# Paired substitutions at the interface of a 68-residue minibinder for a YtkA-like domain-containing protein

The site on this target poses a mixed chemical problem. Exposed strands offer backbone groups that need hydrogen-bonding partners, while a tryptophan, several phenylalanines and aliphatic side chains form greasy patches between them. Around these lie asparagines, glutamines, a pair of prolines and a few charged residues. A binder has to cover the apolar surface without stranding the polar groups beside it. The target is a YtkA-like domain-containing protein from Actinomycetota, and the sequence shown may be one domain of it. Structures and rankings alike are computed predictions; no experiment supports them.

Target sequence: MDATLLLSDFAEAVNGKLYVMGGGWNVLFAGGQPVNTSLAILVVVPWDQTNQKHALTIELLTDDGEPVDVGGQQVAVSGDFEVGRPPGVKPGTSMNTPFVWNFNGLVLEPGGYEWKLAIDGEPVTSRAFQVLAAPGAANA

Starting binder sequence: EFSLEDFVESAERNFESLAEEYAEEEDDVEVEIEITRYSENSVSLEVVIYDKDGNILYAIRLTISIAA

Predicted complex (target, then binder):
Amino acid sequence: MDATLLLSDFAEAVNGKLYVMGGGWNVLFAGGQPVNTSLAILVVVPWDQTNQKHALTIELLTDDGEPVDVGGQQVAVSGDFEVGRPPGVKPGTSMNTPFVWNFNGLVLEPGGYEWKLAIDGEPVTSRAFQVLAAPGAANA
Amino acid sequence: EFSLEDFVESAERNFESLAEEYAEEEDDVEVEIEITRYSENSVSLEVVIYDKDGNILYAIRLTISIAA
């Protein structure tokens, strides 16, 4: 199973399509400040993997591979998904499904990080990024 | 600080939009959306979309948690 993950300022899924604004960054100049981050994900489900349940996990890790502790918080998303076969779809067609996850108010210290997506216990894709100190602002 | 409530509200809106899309594209679909709060640090979300024959067109079941 294949997937694409993109970090963005805003995203949503409408009519089976991803709409992404401010996408593609991997450096964030907001260390120590709350940020809003959207994960825009497109999963490509092969025909022979439709009509069955697949496990899903999304994790935020440090560049050492450890779960992130965000102000005494560690955010985890886990569960499962299933995509069917709508009438009229040609057998053998892969089914694309978008996911958008919004993480508002994260506070990350400067450092290296990685969002990791796993499906059925296997890593499918990841997106590394770096957090730097917030630009030139006086401490409020 | 990270807001679990904001995360859940945003996810709900995205899945409501997806559910409306299926209802426009397919005749006689049934949509179920359920949000269950297990604790102040853990929420589950379930979205299931069925066709007229009871087959699943789309399903996602998630648990979102904040560890102390």

In the starting model, the binder's final strand runs along a target strand. Binder residues 57, 59, 61, 63, 65 and 67 form backbone-to-backbone hydrogen bonds with target Gly84, Glu82, Asp80, Ser78, Ala76 and Gln74. Between them, Ile60, Leu62 and Ile64 point side chains at the target's apolar residues. The first binder helix adds Phe7 and Phe15 against target Trp101, and the N-terminal loop places Phe2 near target Val75, Phe103 and Leu106. This design is the first baseline.

**Trial 1.** Phe7 to Tyr, on the first helix, is combined with Leu62 to Phe, on the final strand. The pair is predicted to be damaging, and the baseline stays. In the baseline, Phe7 packs against target Trp101, Asn102 and Phe103, while Leu62 packs against target Val77 and Trp101. The variant has no reliably modelled placement on the target, so its contacts cannot explain the result or separate the two substitutions.

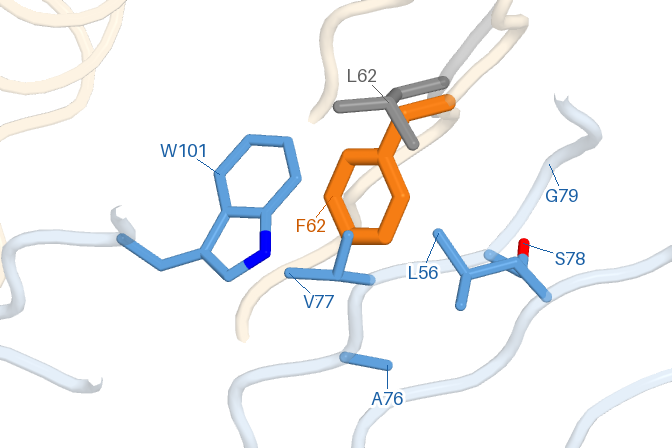
Close-up of Leu62 to Phe, the variant laid onto the earlier design's pose, with the old side chain gray, the new one orange, and target residues including Val77 and Trp101 blue. Here and below, any dashes link polar atoms that lie close in one sampled model; only those that persist from model to model count as bonds in the text.

**Trial 2.** Glu1 to Asn, at the N-terminus, is combined with Glu26 to Tyr, in a loop after the first helix. The modelled interface improves, and this design becomes the baseline. Glu1 makes only marginal contact with the target; Asn1 gains a backbone-to-backbone hydrogen bond with target Gly105. Glu26 likewise lies at the margin of target Pro86 and Pro87, whereas Tyr26 packs against both. Phe7 also reaches target Val77 and Phe15 reaches target Phe99, though Ile60 loses Trp101. An aromatic ring probably suits the two prolines better than a charged carboxylate, but the pair is scored together.

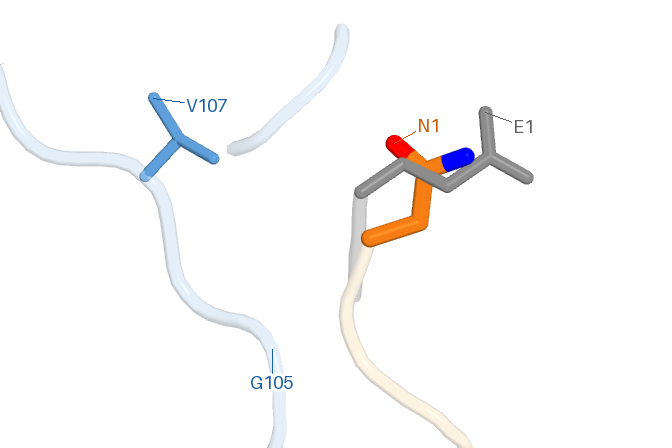
Close-up of Glu1 to Asn, with target Gly105 and Val107.

**Trial 3.** Phe2 to Tyr, in the N-terminal loop, is combined with Glu21 to Asp, late in the first helix. The pair is expected to reduce affinity, so the baseline is unchanged. Phe2 packs against target Val75, Phe103 and Leu106 and shares a backbone-to-backbone hydrogen bond with Gly105; Tyr2 keeps only Phe103. Asp21, by contrast, gains packing on target Asn15 and a hydrogen bond to its backbone. Elsewhere, binder Asn14 loses its contacts with target Ala13, and Tyr58 loses Val83. The polar hydroxyl of tyrosine may be poorly suited to the apolar surroundings of position 2.

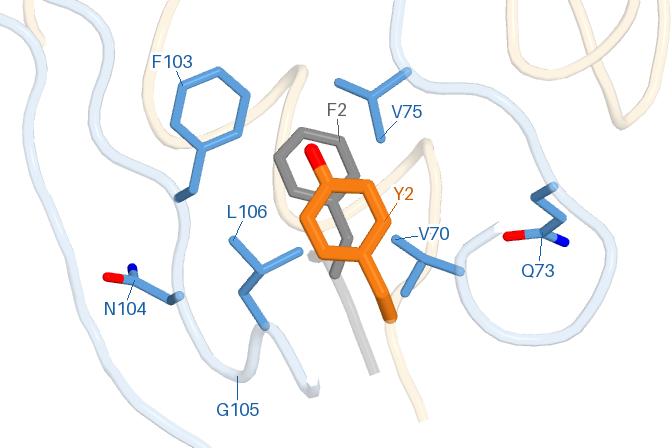
Close-up of Phe2 to Tyr, with target residues including Val75, Phe103, Gly105 and Leu106.

**Trial 4.** Phe7 to His and Arg13 to Gln both fall on the first helix. Together they are predicted to be damaging, and the baseline stays. Phe7 now spans target Val77, Trp101, Asn102 and Phe103, but His7 retains only Phe103. Position 13 has no steady target contact before or after the substitution. Ile64 gains packing on Trp101, which evidently does not compensate. Histidine's smaller, more polar ring is likely a weaker match for this largely aromatic patch.

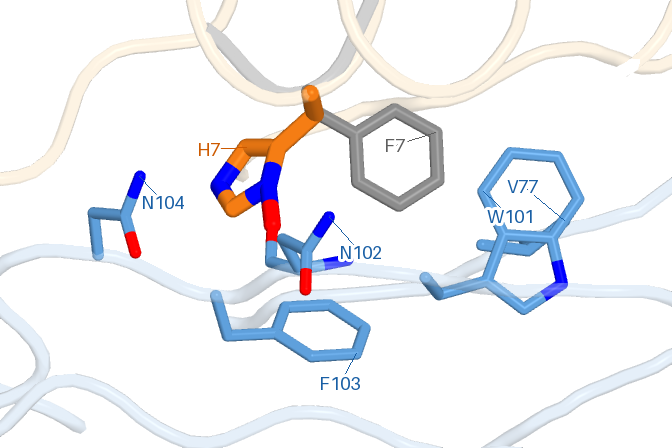
Close-up of Phe7 to His, with target residues including Val77, Trp101, Asn102 and Phe103.

**Trial 5.** Phe2 to Val, in the N-terminal loop, is combined with Glu21 to Met, late in the first helix. The modelled interface improves by a large margin, and this design becomes the baseline. Val2 gives up target Val75 but keeps Phe103, Leu106 and the backbone-to-backbone bond with Gly105, and its own backbone adds a hydrogen bond to target Gln73. Met21 packs on target Asn15, where Glu21 is only marginal. Nearby, Asn1 gains a hydrogen bond to Gln73, and Asp6 gains both a hydrogen bond to and packing on Asn104. A smaller side chain that is still apolar appears to suit position 2, although the share owed to Met21 is unknown.

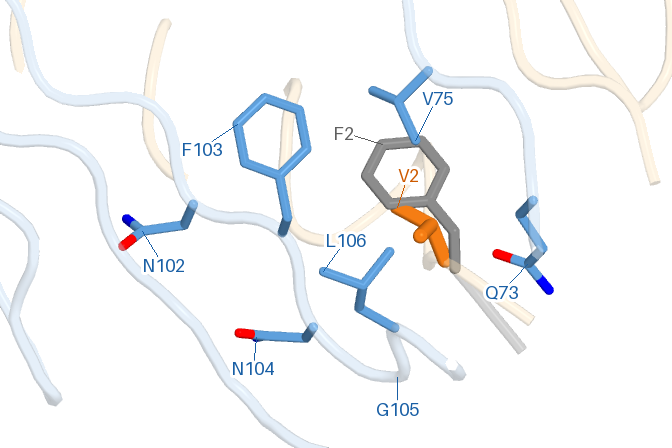
Close-up of Phe2 to Val, with target residues including Gln73, Phe103, Gly105 and Leu106.

**Trial 6.** Ser10 to Asp and Leu18 to Met both lie on the first helix. The pair is predicted to be strongly damaging, leaving the baseline in place. Ser10 hydrogen-bonds to target Asn102 and packs on it; Asp10 is left with marginal proximity. Position 18 goes from a marginal approach to target Gly16 to no steady contact. Asp6 also loses Asn104 and Phe7 loses Val77, while Ala68 gains a backbone-to-backbone bond with Gly72. The larger, charged aspartate may fit poorly where a small neutral serine sits.

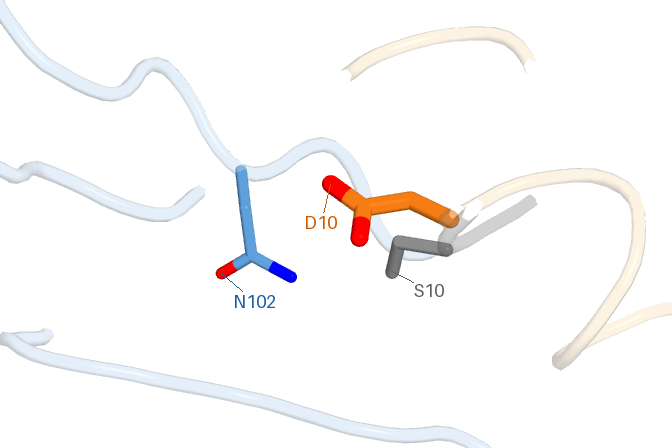
Close-up of Ser10 to Asp, with target Asn102.

**Trial 7.** Glu24 to Asn, near the end of the first helix, is combined with Leu62 to Trp, on the final strand. The modelled interface deteriorates sharply, and the baseline is retained. Position 24 has no steady target contact in either design. Leu62 packs on target Val77 and Trp101; Trp62 instead packs on target Leu56, Phe81 and Phe99 and hydrogen-bonds to Thr97. The whole pose shifts, and the N-terminal loop loses both hydrogen bonds to Gln73 as well as Val2's packing on Leu106, though Val2 regains Val75. Tryptophan's bulk probably cannot be accommodated in the original arrangement.

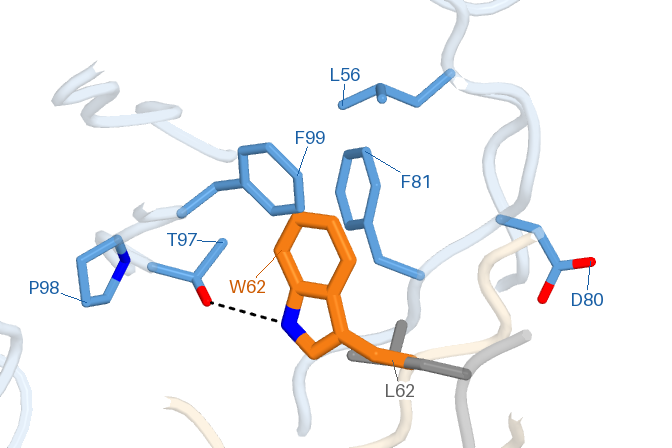
Close-up of Leu62 to Trp, the old binder laid onto the new pose, with target residues including Leu56, Phe81, Thr97 and Phe99.

**Trial 8.** Asn1 to Leu, at the N-terminus, is combined with Arg13 to Leu, on the first helix. This pair is expected to reduce affinity and is not carried forward. Asn1 loses its hydrogen bond to target Gln73 and its backbone-to-backbone bond with Gly105, leaving Leu1 at the margin. Arg13 forms a salt bridge with target Glu12, which Leu13 replaces with packing on Glu12 and Val14. Val2 loses its backbone bond to Gln73, and Phe7 loses Val77 and Phe103; Ser17, Tyr58 and Ile64 gain packing on Asn15, Thr97 and Trp101. Leucine's uncharged, apolar side chain can replace neither the salt bridge nor a side-chain hydrogen bond, a likely part of the cost.

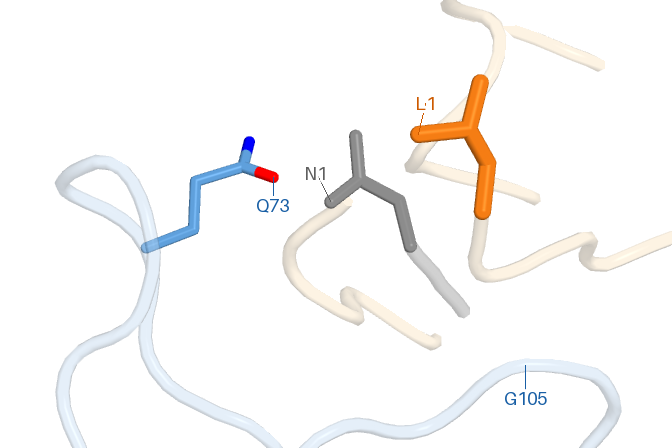
Close-up of Asn1 to Leu, with target Gln73 and Gly105.

**Trial 9.** Asp6 to Ser and Phe15 to Ser are both made on the first helix. They are predicted to be strongly damaging together, and the baseline stands. Ser6 keeps the hydrogen bond to target Asn104 and the packing on it. Phe15 packs on target Trp101, whereas Ser15 has no steady target contact. Tyr58 also loses Val83 and its hydrogen bond to Thr97. Serine is probably too small and polar to replace phenylalanine beside Trp101, but the trial does not isolate position 15.

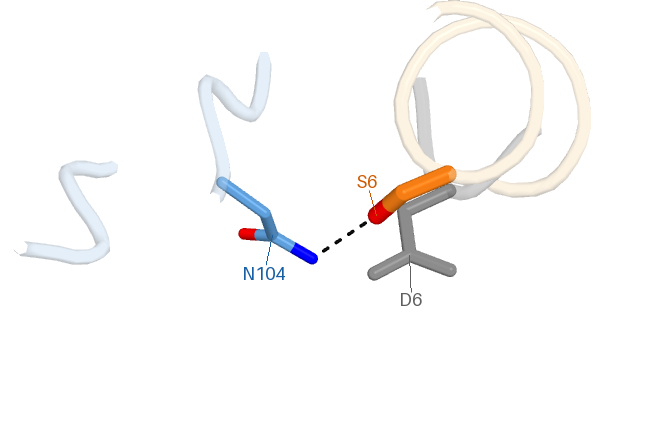
Close-up of Asp6 to Ser, with target Asn104.

**Trial 10.** Ser65 to Ile and Ile66 to Val are neighbours on the final strand. The modelled interface deteriorates, so neither is adopted. Ile65 preserves the backbone-to-backbone hydrogen bond with target Ala76. Val66 packs on target Gln73, where Ile66 lies only at the margin of Gln73 and Gln74. On contacts alone the variant looks no poorer, so they leave its lower ranking unexplained.

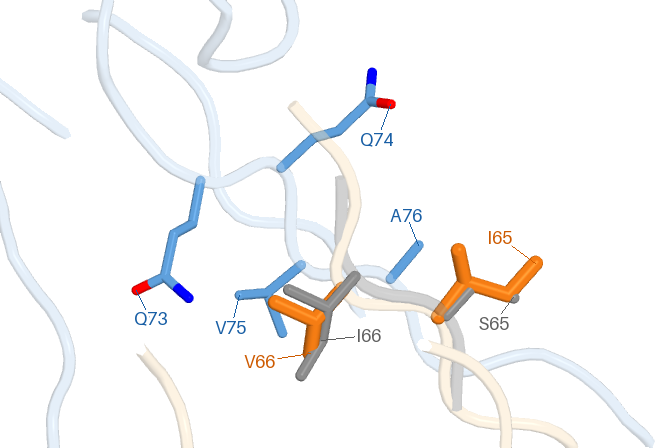
Close-up of Ser65 to Ile and Ile66 to Val, with target Gln73, Gln74, Val75 and Ala76.

**Trial 11.** Thr63 to Glu is paired with Ile66 to Val, again on the final strand. The pair is predicted to be damaging, and the baseline remains. Glu63 keeps the backbone-to-backbone hydrogen bond with target Ser78, and position 66 stays marginal. The recorded losses are elsewhere: Asn1 and the backbone of Val2 both lose their hydrogen bonds to Gln73, and Phe7 loses Val77. The contacts do not show how either substitution causes these changes.

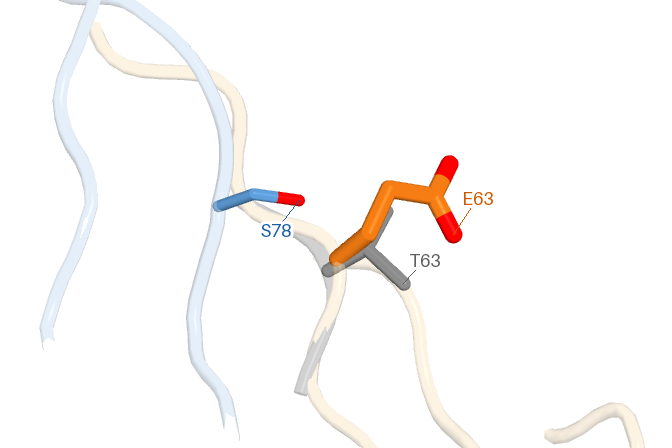
Close-up of Thr63 to Glu, with target Ser78.

**Trial 12.** Tyr26 to His, in the loop after the first helix, is combined with Ile56 to Leu, just before the final strand. The modelled interface deteriorates greatly, and the baseline is kept. Tyr26 packs on target Pro86 and Pro87 and hydrogen-bonds to the backbone of Pro87; His26 packs on Pro87 alone. Leu56 retains its predecessor's packing on target Glu82. Leu57 loses Pro86, Ile60 loses Trp101 and Phe7 loses Val77. Histidine's smaller ring likely covers the proline pair less completely.

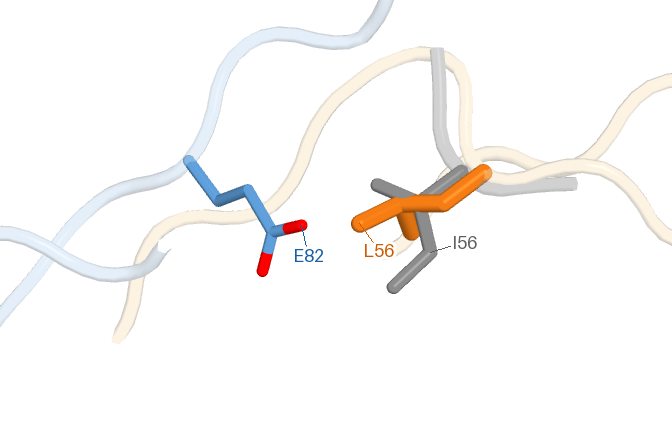
Close-up of Ile56 to Leu, with target Glu82.

**Trial 13.** Tyr58 to His and Ile64 to Asp are made on the final strand. Together they are predicted to be strongly damaging and are dropped. His58 keeps the hydrogen bond to target Thr97 but exchanges packing on Val83 for packing on Thr97. Asp64 keeps Val77 and loses Phe103. Phe7 also loses Phe103, and both N-terminal hydrogen bonds to Gln73 vanish, while binder Asn41 gains packing on Gln73. A negative charge is probably unwelcome at position 64, beside apolar Val77 and Phe103.

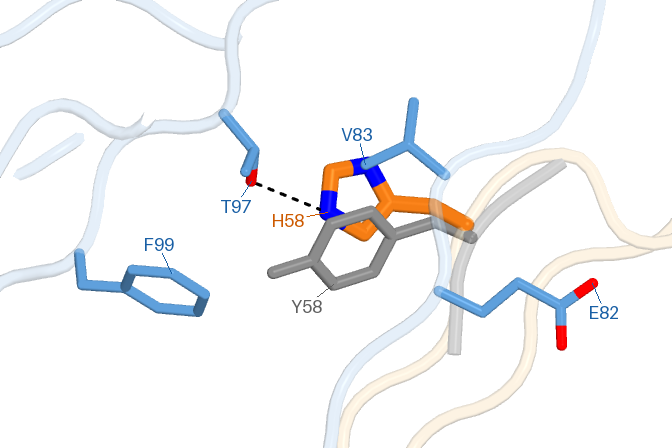
Close-up of Tyr58 to His, with target Glu82, Val83, Thr97 and Phe99.

**Trial 14.** Leu57 to Met and Leu62 to Val are also on the final strand. The pair is predicted to be tolerated, ranking level with the baseline, which is not replaced. Met57 preserves the backbone-to-backbone hydrogen bond with target Gly84 and the packing on Pro86. Val62 still packs on Val77 and Trp101, and Ala11 gains Trp101. Both replacements remain apolar without adding an aromatic ring, which may explain why so little changes.

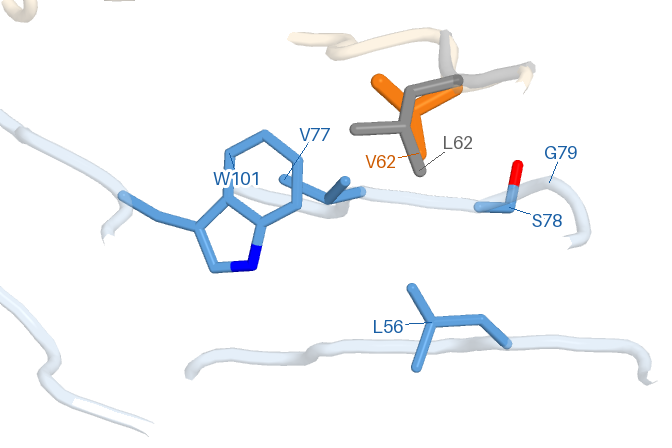
Close-up of Leu62 to Val, with target residues including Val77 and Trp101.

**Trial 15.** Asn1 to Ser, at the N-terminus, is combined with Ala67 to Arg, near the C-terminus. The pair is expected to reduce affinity severely, and the baseline persists. Ser1 loses the hydrogen bonds to target Gln73 and Gly105 and lingers at the margin. Arg67 keeps the backbone-to-backbone bond with Gln74 but not the packing on it. Val2 loses Phe103, and Phe7 loses both Val77 and Phe103. Serine's shorter side chain may reach Gln73 less well than asparagine's.

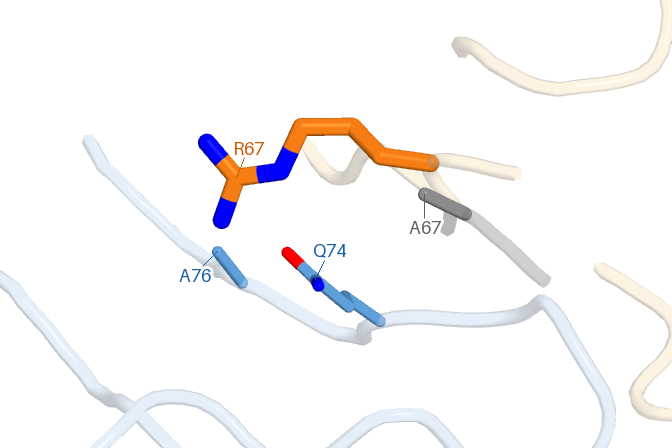
Close-up of Ala67 to Arg, with target Gln74 and Ala76.

**Trial 16.** Arg61 to Phe and Ala67 to Met occupy the final strand. The modelled interface deteriorates by a large margin, so the baseline holds. Arg61 forms a salt bridge with target Asp80, packs on it and bonds to it backbone to backbone, despite lying near like-charged Lys53. Phe61 keeps only the backbone bond. Met67 retains both of alanine's contacts with Gln74. Losses at Phe7, Asn14 and Ile60 accompany gains at Ser17 and Ile66. An uncharged phenylalanine cannot pair with Asp80, which plausibly contributes to the decline.

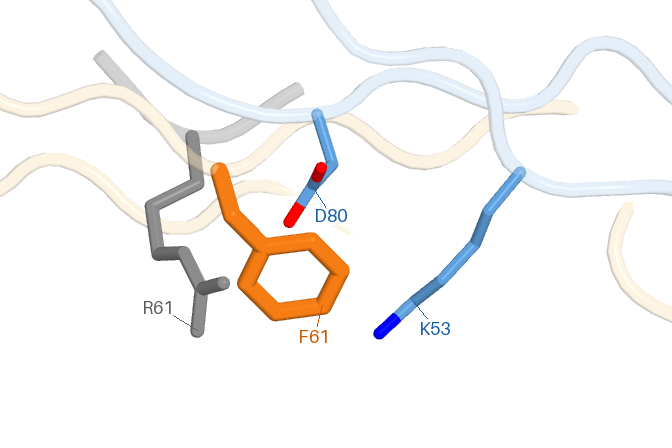
Close-up of Arg61 to Phe, with target Lys53 and Asp80.

**Trial 17.** Phe15 to Tyr, on the first helix, is combined with Ile60 to Val, on the final strand. The pair is predicted to be damaging, and the baseline does not change. Phe15 packs on target Trp101; Tyr15 makes only marginal contact with Phe99. Ile60 packs on Phe81, Phe99 and Trp101, of which Val60 keeps Phe81 alone. Asn14 loses its hydrogen bond to the backbone of Ala13, while Tyr58 gains Thr97. The smaller valine probably covers less of the aromatic surface than isoleucine.

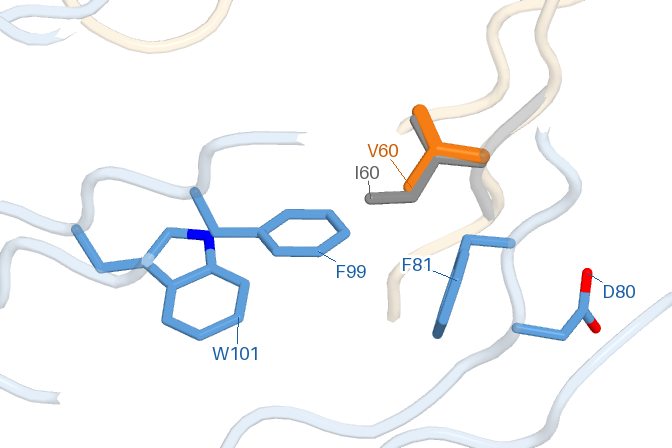
Close-up of Ile60 to Val, with target Asp80, Phe81, Phe99 and Trp101.

**Trial 18.** Ser10 to Thr and Asn14 to Tyr are both on the first helix. They are predicted to be strongly damaging as a pair, and the baseline is unchanged. Thr10 loses both the hydrogen bond to target Asn102 and the packing on it. Tyr14 packs on target Ala13 and Pro98 but gives up asparagine's hydrogen bond to the backbone of Ala13. Both hydrogen bonds to Gln73 disappear, as does Phe7's packing on Val77. The added bulk at the two positions may disturb a closely fitted helix.

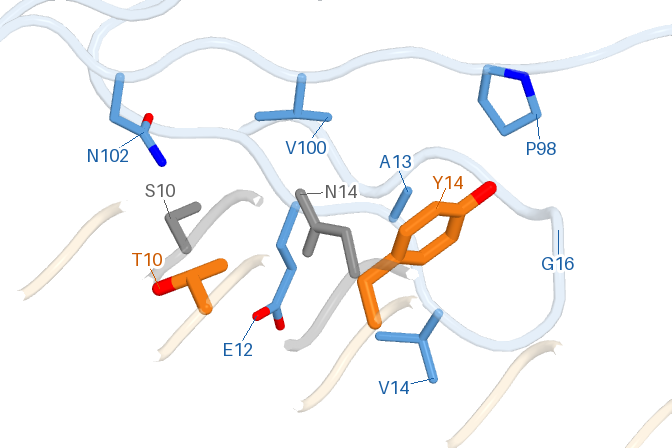
Close-up of Ser10 to Thr and Asn14 to Tyr, with target residues including Ala13, Pro98 and Asn102.

The overall best design is the one from trial 5, which carries Asn1, Val2, Met21 and Tyr26. It is predicted to be far better than the starting design, with a confidently modelled interface.

Final binder sequence: NVSLEDFVESAERNFESLAEMYAEEYDDVEVEIEITRYSENSVSLEVVIYDKDGNILYAIRLTISIAA

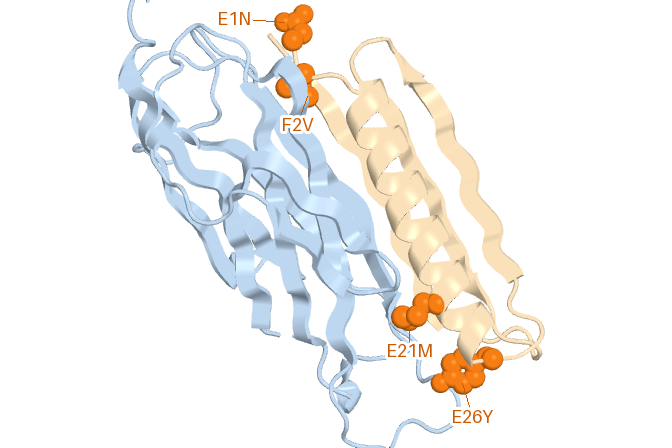
The whole final complex, target pale blue and binder pale orange, with the side chains that differ from the start as orange spheres.

**What this target wants from a binder**

The predictions favor a binder that pairs its final strand with the target's exposed strand and fills the space between with apolar side chains. Backbone pairing alone is not enough: several lower-ranked variants keep it intact. Ile60 covers target Phe81, Phe99 and Trp101, and Ile64 covers Val77 and Phe103; shortening the first or charging the second accompanies a decline. Position 62 appears to want a compact aliphatic residue, since leucine and valine rank alike while both designs with an aromatic there fare worse. Arg61 is best kept opposite target Asp80.

On the first helix, phenylalanine is favored at positions 7 and 15, facing the aromatic patch around Trp101; every polar or smaller replacement tried there falls in a lower-ranked pair. Ser10 seems to need to stay small and neutral beside target Asn102. Arg13 offers a salt bridge to target Glu12, though its value is less certain.

In the loops, asparagine at position 1 and valine at position 2 accompany hydrogen bonding around target Gln73 and Gly105, and tyrosine at position 26 suits Pro86 and Pro87. Methionine at position 21 belongs to the best design, but its own contribution is not isolated.

The things to avoid are polar or charged groups against the apolar patches, oversized side chains at positions 10 and 62, and the loss of the N-terminal hydrogen bonds. Because every trial changes two residues, these remain preferences of the model, not proven effects of single positions.